Engineer: The target is a competence/damage-inducible CinA-like protein from the Terrabacteria group. Its site combines an exposed strand with neighbouring helices.

Target sequence: MAEKAREVVDRLIKRKEHISFAESCTGGLAAAALVDIPDASRVFDASFVTYANEAKMKYLGVAEKTIETFGVVSEEVAGEMARGCAKANEAEVGVGISGVAGPGGGTEKKPVGMVCFGFFVNGRTETFTRYFGEIGRNEVRRCSVEFVYEHLCEMLEEAPLC

Starting minibinder, 85 residues: GMSPRKKELRRELWKVARENLVEELILNKIDKYSEQDFLDLMAMIKEYRAKAEDPDEPLYITVYFNEDGSLTAYDKDGNLIWEKN

Folding the sequences together gives this model.
């Protein structure tokens, strides 16, 4: 993971772009992994930990109707979180993370270990769902951050330069 | 992850969207898309751009991969602009 976070920082420096995070269940771990990398301040100004539904709406502009229609743990909400944090911090890259780390909070349709991700890069948003299973609250959070950096490496490698 | 061929098509889709002034392109469950889905989406973007009355107007497209395997696309106002079964 540290290797992929280094690669993300290096690519952002080369692109002269910034990244922001909108985290819920990961509680700041995604941003922390970026900050672990020297020179992160060249590509990172701020991020959000929006744990409550109202915070997602207030600070990130997540639509109430999106939460009502798809639920707060959904690709639709995660995508809006990604675009919202990018817009708020004038960043070209945004990441949204909303999921059920457990041990409680799961349902049959949205079980413990279900995490939704939004990745925004220069007008393109890609969203995903991963099902990590009942592997422990902090392990779900760790796996979520790992996926974030794996996909960021792919997406930034393939993104057209502006 | 995604196969090398799908990664190439994903990059091409991104390029086509940018070339056609798609200001925002939203793609859910992108890892479920087939190679043909990416090709069809590129064709859809070009056709939608060609139908726009203002060639300089930015476009906004949201694509859903539905539970039945179909794809649907919507404009910024939520109007259905394209579907594939």

How do they meet?

Analyst: All structures and outcomes here are computed predictions about the interface, not measurements. The binder's first strand pairs, through the backbones of Leu25 and Leu27, with target Gly123, Thr125 and Thr127. Its first helix lies against target Arg124, Glu154 and Glu158, while the loop after the strand reaches target Glu75, Phe128 and Arg130.

Engineer: Could the binder substitutions W14Y and Q36E boost binding in the first round?

Analyst: Yes, predicted binding rises greatly, making this the running best. In the first helix, Trp14 lay against target Val121, Arg124, Met155 and Glu158 through Pro160. Tyr14 keeps Arg124 and hydrogen-bonds to target Glu126, which plausibly suits its hydroxyl. Binder Asn28 gains a hydrogen bond to target Glu75, while binder Arg10 loses one to Arg124. Position 36 makes no steady contact, but neither substitution is isolated.

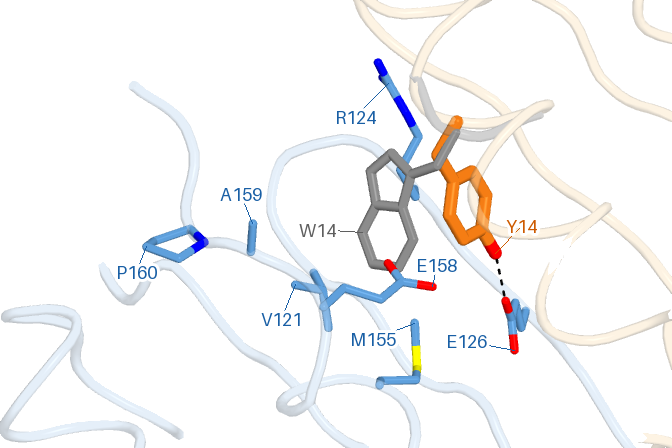
W14Y near target Arg124, Glu126 and Met155, with the old side chain gray, the new one orange and target residues blue. Here and below, any dashes link polar atoms that lie close in one sampled model; the text counts only contacts that most of the models share.

Engineer: Weaker or stronger: the binder with E23D and I26K?

Analyst: Much weaker than the running best, by prediction. On the binder's strand, Ile26 rests against target Arg83 and Thr125. Lysine keeps only Thr125, perhaps repelled by the arginine, and binder Asn28 loses its bond to Glu75. Loop position 23 only grazes target Gly123 either way.

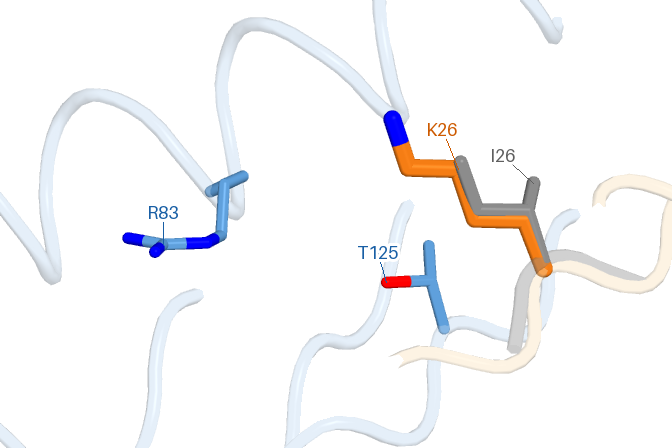
I26K beside target Arg83 and Thr125.

Engineer: What's the verdict on I26T with L71I?

Analyst: Unfavourable, with far weaker modelled binding. Binder Thr26 still touches target Thr125 but trades packing against Arg83 for a hydrogen bond, suggesting that nonpolar contact serves better there. The Asn28 bond disappears again, and position 71, in the binder's third strand, has no lasting target contact.

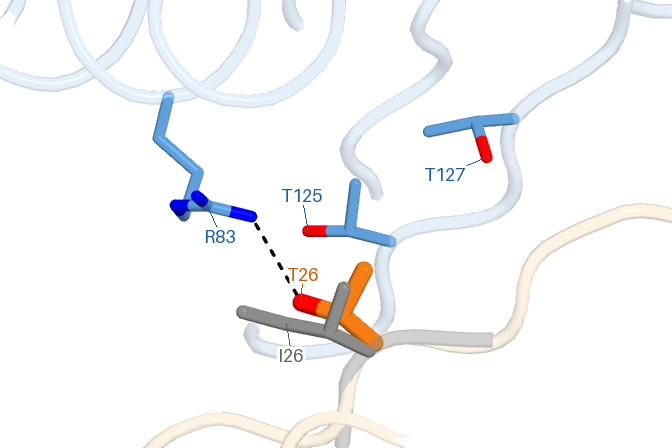
I26T with target Arg83, Thr125 and Thr127.

Engineer: Claim: the I26V, L27F variant is a better binder than the running best. Agree or disagree?

Analyst: Disagree; it is predicted to bind far worse. Binder Val26 loses target Arg83, while Phe27 preserves the strand pairing. Binder Arg18 picks up target Cys162, but Asn28 lets go of Glu75. This round cannot assign the drop to either substitution.

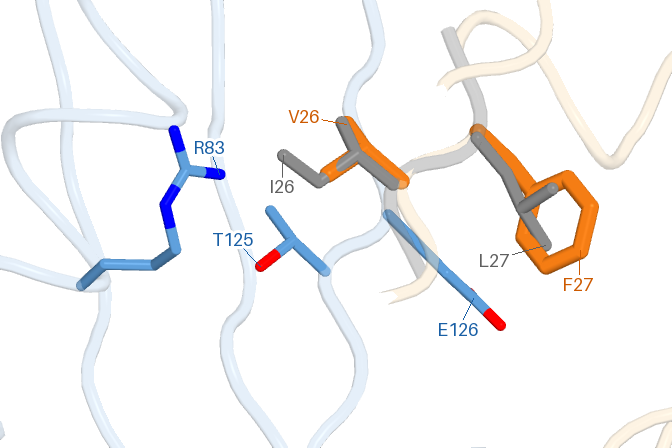
L27F and I26V near target Arg83, Thr125 and Glu126.

Engineer: Does the K29R, D31L variant retain less affinity than the running best?

Analyst: Yes, its computed affinity is far lower. In the binder's loop, Arg29 keeps lysine's salt bridge to target Glu75 and adds one to Glu76. Leu31 still touches target Phe128 but cannot replace aspartate's salt bridge to Arg130. That loss, along with binder Asn28's bond, may outweigh the gain.

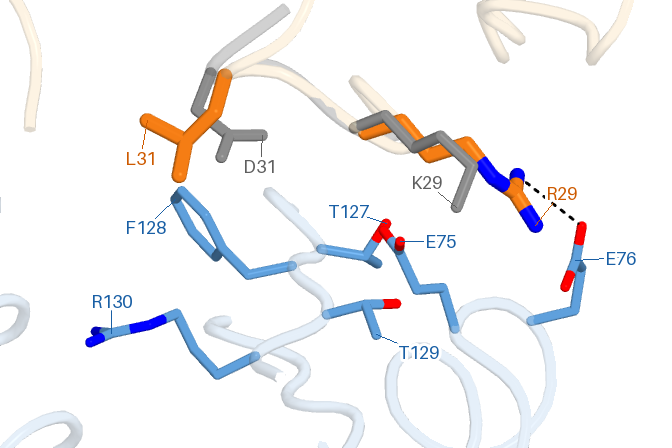
K29R and D31L among target Glu75, Glu76, Phe128 and Arg130.

Engineer: Do V22E and Y64R cost us anything in binding?

Analyst: Yes, much of the predicted binding is lost. Binder Val22, in a loop, was just brushing target Arg124, and Tyr64, in the second strand, lay against target Glu76. The variant cannot be placed reliably on the target, so contacts don't explain why.

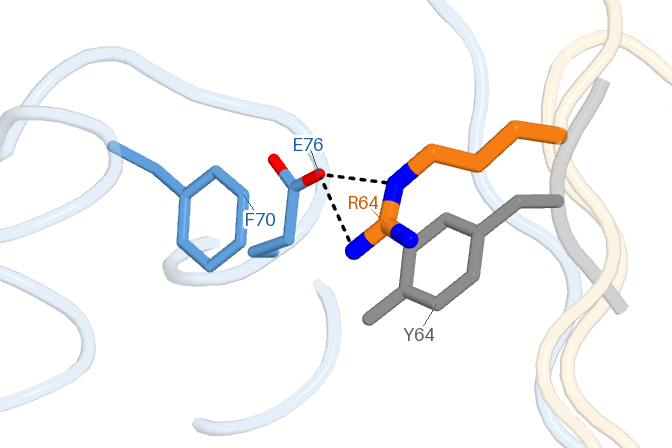
Y64R with target Phe70 and Glu76.

Engineer: Could I26W with N28K boost binding?

Analyst: No, they likely reduce it sharply. Binder Trp26 spreads over target Glu76, Gly79, Thr125 and Thr127 but leaves Arg83. Lys28 trades the hydrogen bond to target Glu75 for a salt bridge to Glu76, which binder Tyr64 no longer touches. The new contacts apparently don't repay those displaced.

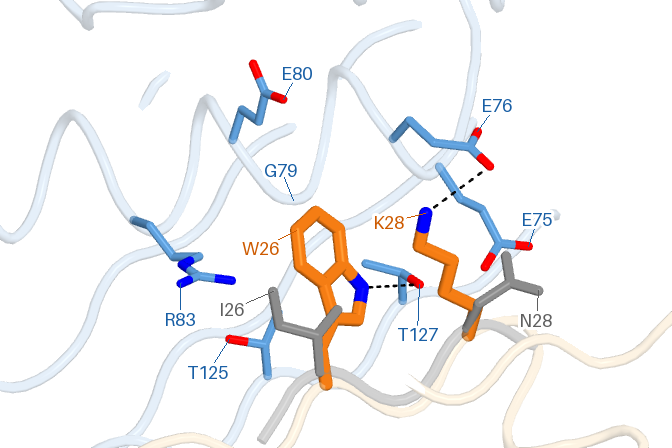
I26W and N28K near target Glu75, Glu76, Arg83 and Thr127.

Engineer: Weaker or stronger: the binder with Y64R alone?

Analyst: Neither; modelled binding is about level, so Tyr64 stays. Where tyrosine leaned on target Glu76, arginine forms a salt bridge and also touches target Phe70, seemingly an even exchange. This points to V22E, alone or in combination, as the trouble in the earlier pair.

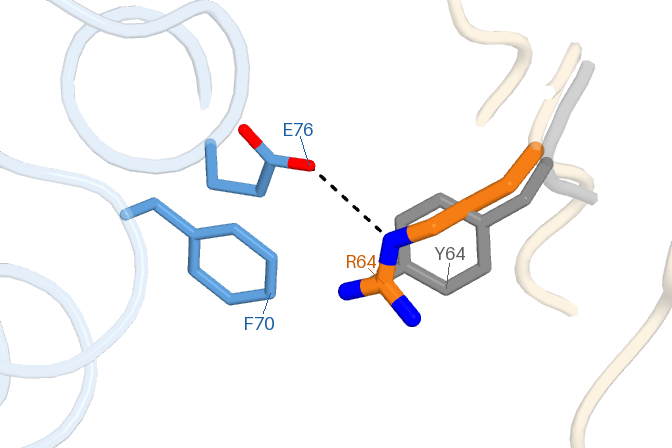
Y64R beside target Phe70 and Glu76.

Engineer: What's the verdict on L27G with K29Y?

Analyst: Unfavourable, with much weaker binding expected. Binder Gly27 keeps the backbone pairing, though glycine's flexibility tends to destabilise strands. Tyr29 hydrogen-bonds to target Glu76 but gives up the Glu75 salt bridge, and binder Asn28 loses its bond too. New contacts from the binder's first helix to target Glu126 and Glu158 seem not to compensate.

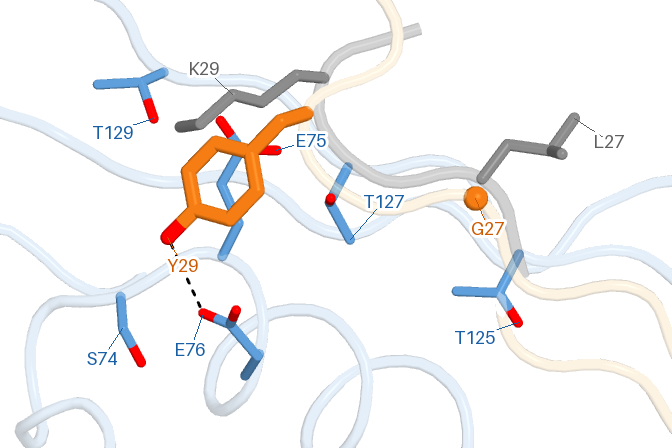
K29Y and L27G with target Glu75, Glu76, Thr125 and Thr127.

Engineer: Claim: I30D with E53K beats the running best. Agree or disagree?

Analyst: Disagree; predicted binding is far worse, and no dependable bound arrangement emerges. Binder Ile30 sat against target Glu126 and Phe128, so aspartate would plausibly sacrifice hydrophobic contact and bring like charges together. Binder Glu53, in another loop, had no steady contact.

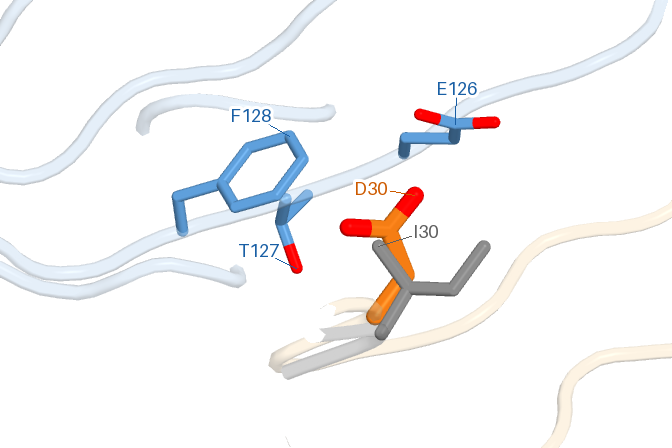
I30D, laid onto the earlier design's pose, near target Glu126, Thr127 and Phe128.

Engineer: Does the R11V, K29V variant retain less affinity?

Analyst: Yes, far less by prediction, and its placement is uncertain. Binder Arg11, on the first helix, touched target Glu158, and Lys29 paired with target Glu75. Short, uncharged valines probably suit these acidic partners poorly, though either could be responsible.

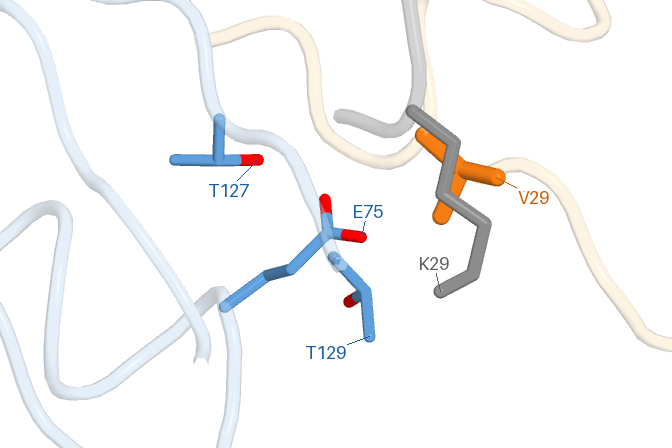
K29V with target Glu75, Thr127 and Thr129.

Engineer: Do R11Q and L25T cost us anything?

Analyst: Yes, computed binding falls steeply. Glutamine removes the binder's charge near target Glu158. Binder Leu25 paired with target Gly123 and Thr125 through backbone atoms that threonine also has. Without a trustworthy model of this complex, the cause stays open.

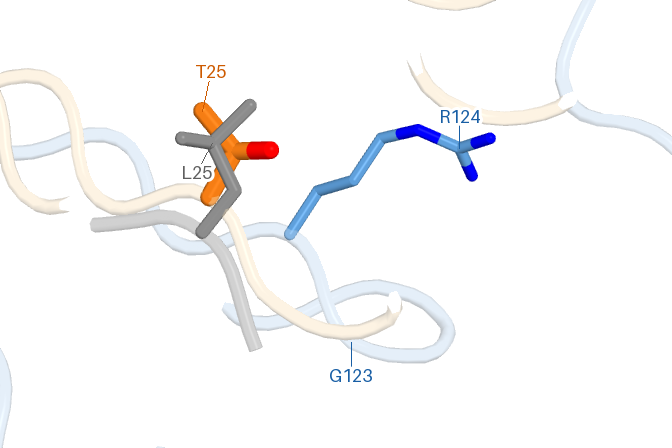
L25T beside target Gly123 and Arg124.

Engineer: Could N28Y boost binding?

Analyst: Yes, it likely does, and it joins the running best. Where binder Asn28 hydrogen-bonded to target Glu75, tyrosine lies across Glu75, Glu76 and Thr127 and hydrogen-bonds to Arg83. Backbone pairing with Thr127 shifts from binder Lys29 to Ile30. The ring's broader coverage seems to outweigh losing Lys29's salt bridge and binder Tyr64's contact with Glu76.

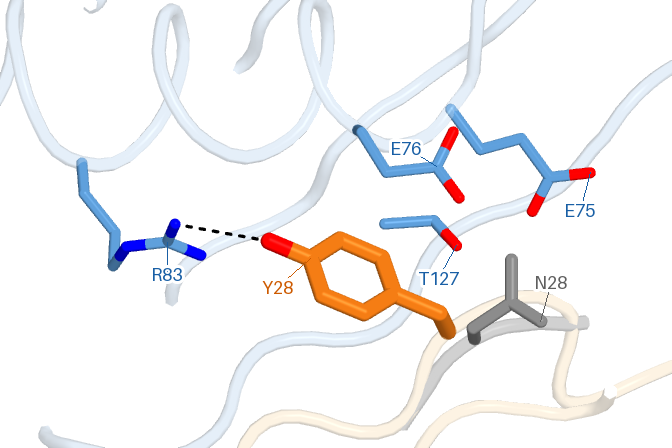
N28Y among target Glu75, Glu76, Arg83 and Thr127.

Engineer: Weaker or stronger: the binder with L21N and I26V?

Analyst: Stronger in the predictions, so both carry forward. Binder Val26 keeps isoleucine's contacts with target Arg83 and Thr125, and binder Tyr64 gains target Phe70. Loop position 21 has no steady contact before or after, and credit can't be divided. Valine lost Arg83 when combined with L27F, before Tyr28 arrived, so its fit appears to depend on its neighbours.

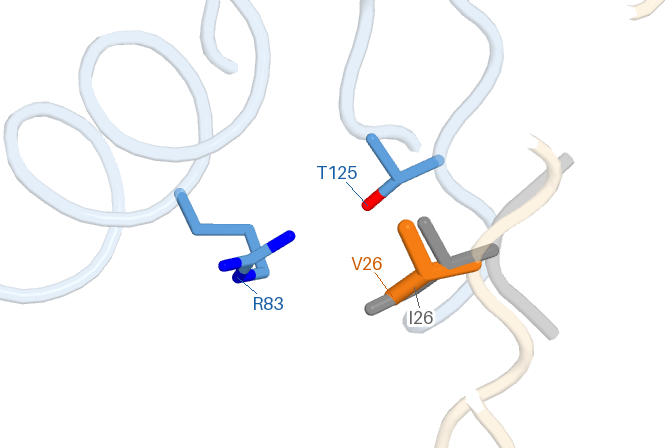
I26V beside target Arg83 and Thr125.

Engineer: What's the verdict on E23R with Y28A?

Analyst: Unfavourable, with far weaker predicted binding. Binder Ala28 scarcely reaches target Glu75 and Thr127, which the ring covered. Binder positions 22 and 23 lose backbone hydrogen bonds to target Arg124, and Glu24 loses its salt bridge to target Lys87. That fits a valuable Tyr28, although Arg23 may share the blame.

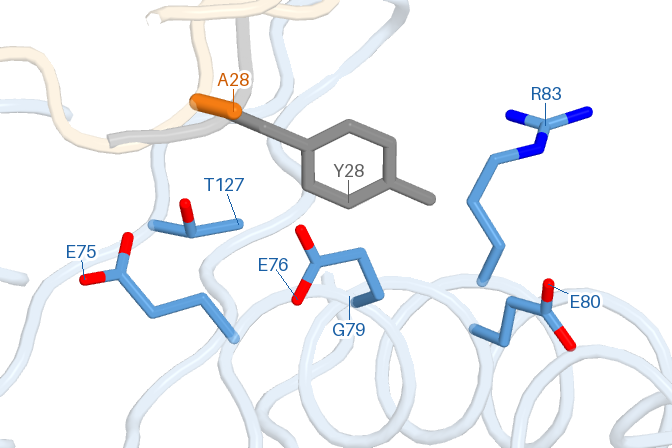
Y28A near target Glu75, Glu76, Arg83 and Thr127.

Engineer: Claim: A17W with V22Y improves on the running best. Agree or disagree?

Analyst: Disagree; it is expected to bind worse. On the binder's first helix, Ala17 only skimmed target Arg124, whereas tryptophan presses against both it and Gly123. But binder Tyr22 makes no steady contact, and positions 22 and 23 lose their backbone bonds to Arg124. The added bulk may disturb that loop.

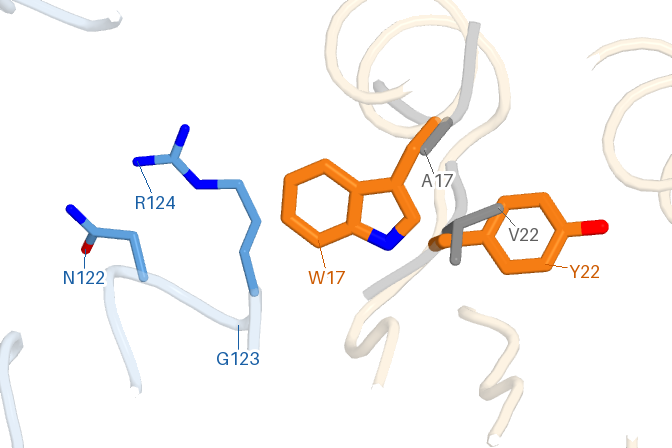
A17W and V22Y with target Asn122, Gly123 and Arg124.

Engineer: Which design is best overall?

Analyst: The one carrying W14Y, L21N, I26V, N28Y and Q36E. It is predicted to bind far better than the start, with a confidently modelled interface.

Its sequence: GMSPRKKELRRELYKVARENNVEELVLYKIDKYSEEDFLDLMAMIKEYRAKAEDPDEPLYITVYFNEDGSLTAYDKDGNLIWEKN

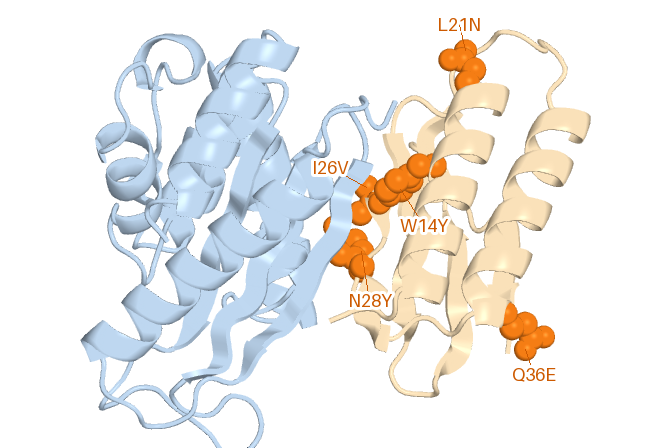
The whole final complex, with the target pale blue, the binder pale orange and side chains that differ from the start as orange spheres.

Engineer: So what does this target want from a binder?

Analyst: The predictions favour backbone pairing from binder positions 25, 27 and 30 to target Gly123, Thr125 and Thr127. Along that stretch, they favour a branched nonpolar residue at 26 that stays against target Arg83, and tyrosine at 28 across Glu75, Glu76 and Thr127, the only gain traced to a single substitution. A hydrophobic residue at 30 suits target Phe128, and an acid at 31 suits Arg130.

On the binder's first helix, the favoured design puts tyrosine at 14 against target Arg124 and Glu126, with positive charges at 7 and 10 facing Glu154. Position 64 accepts tyrosine or arginine.

The warnings come from paired substitutions, so they are less certain. Avoid polar or very large side chains at 26, glycine in the pairing strand, a tiny residue at 28, an acid at 30, and acid or bulk at 22, where the binder's backbone meets target Arg124.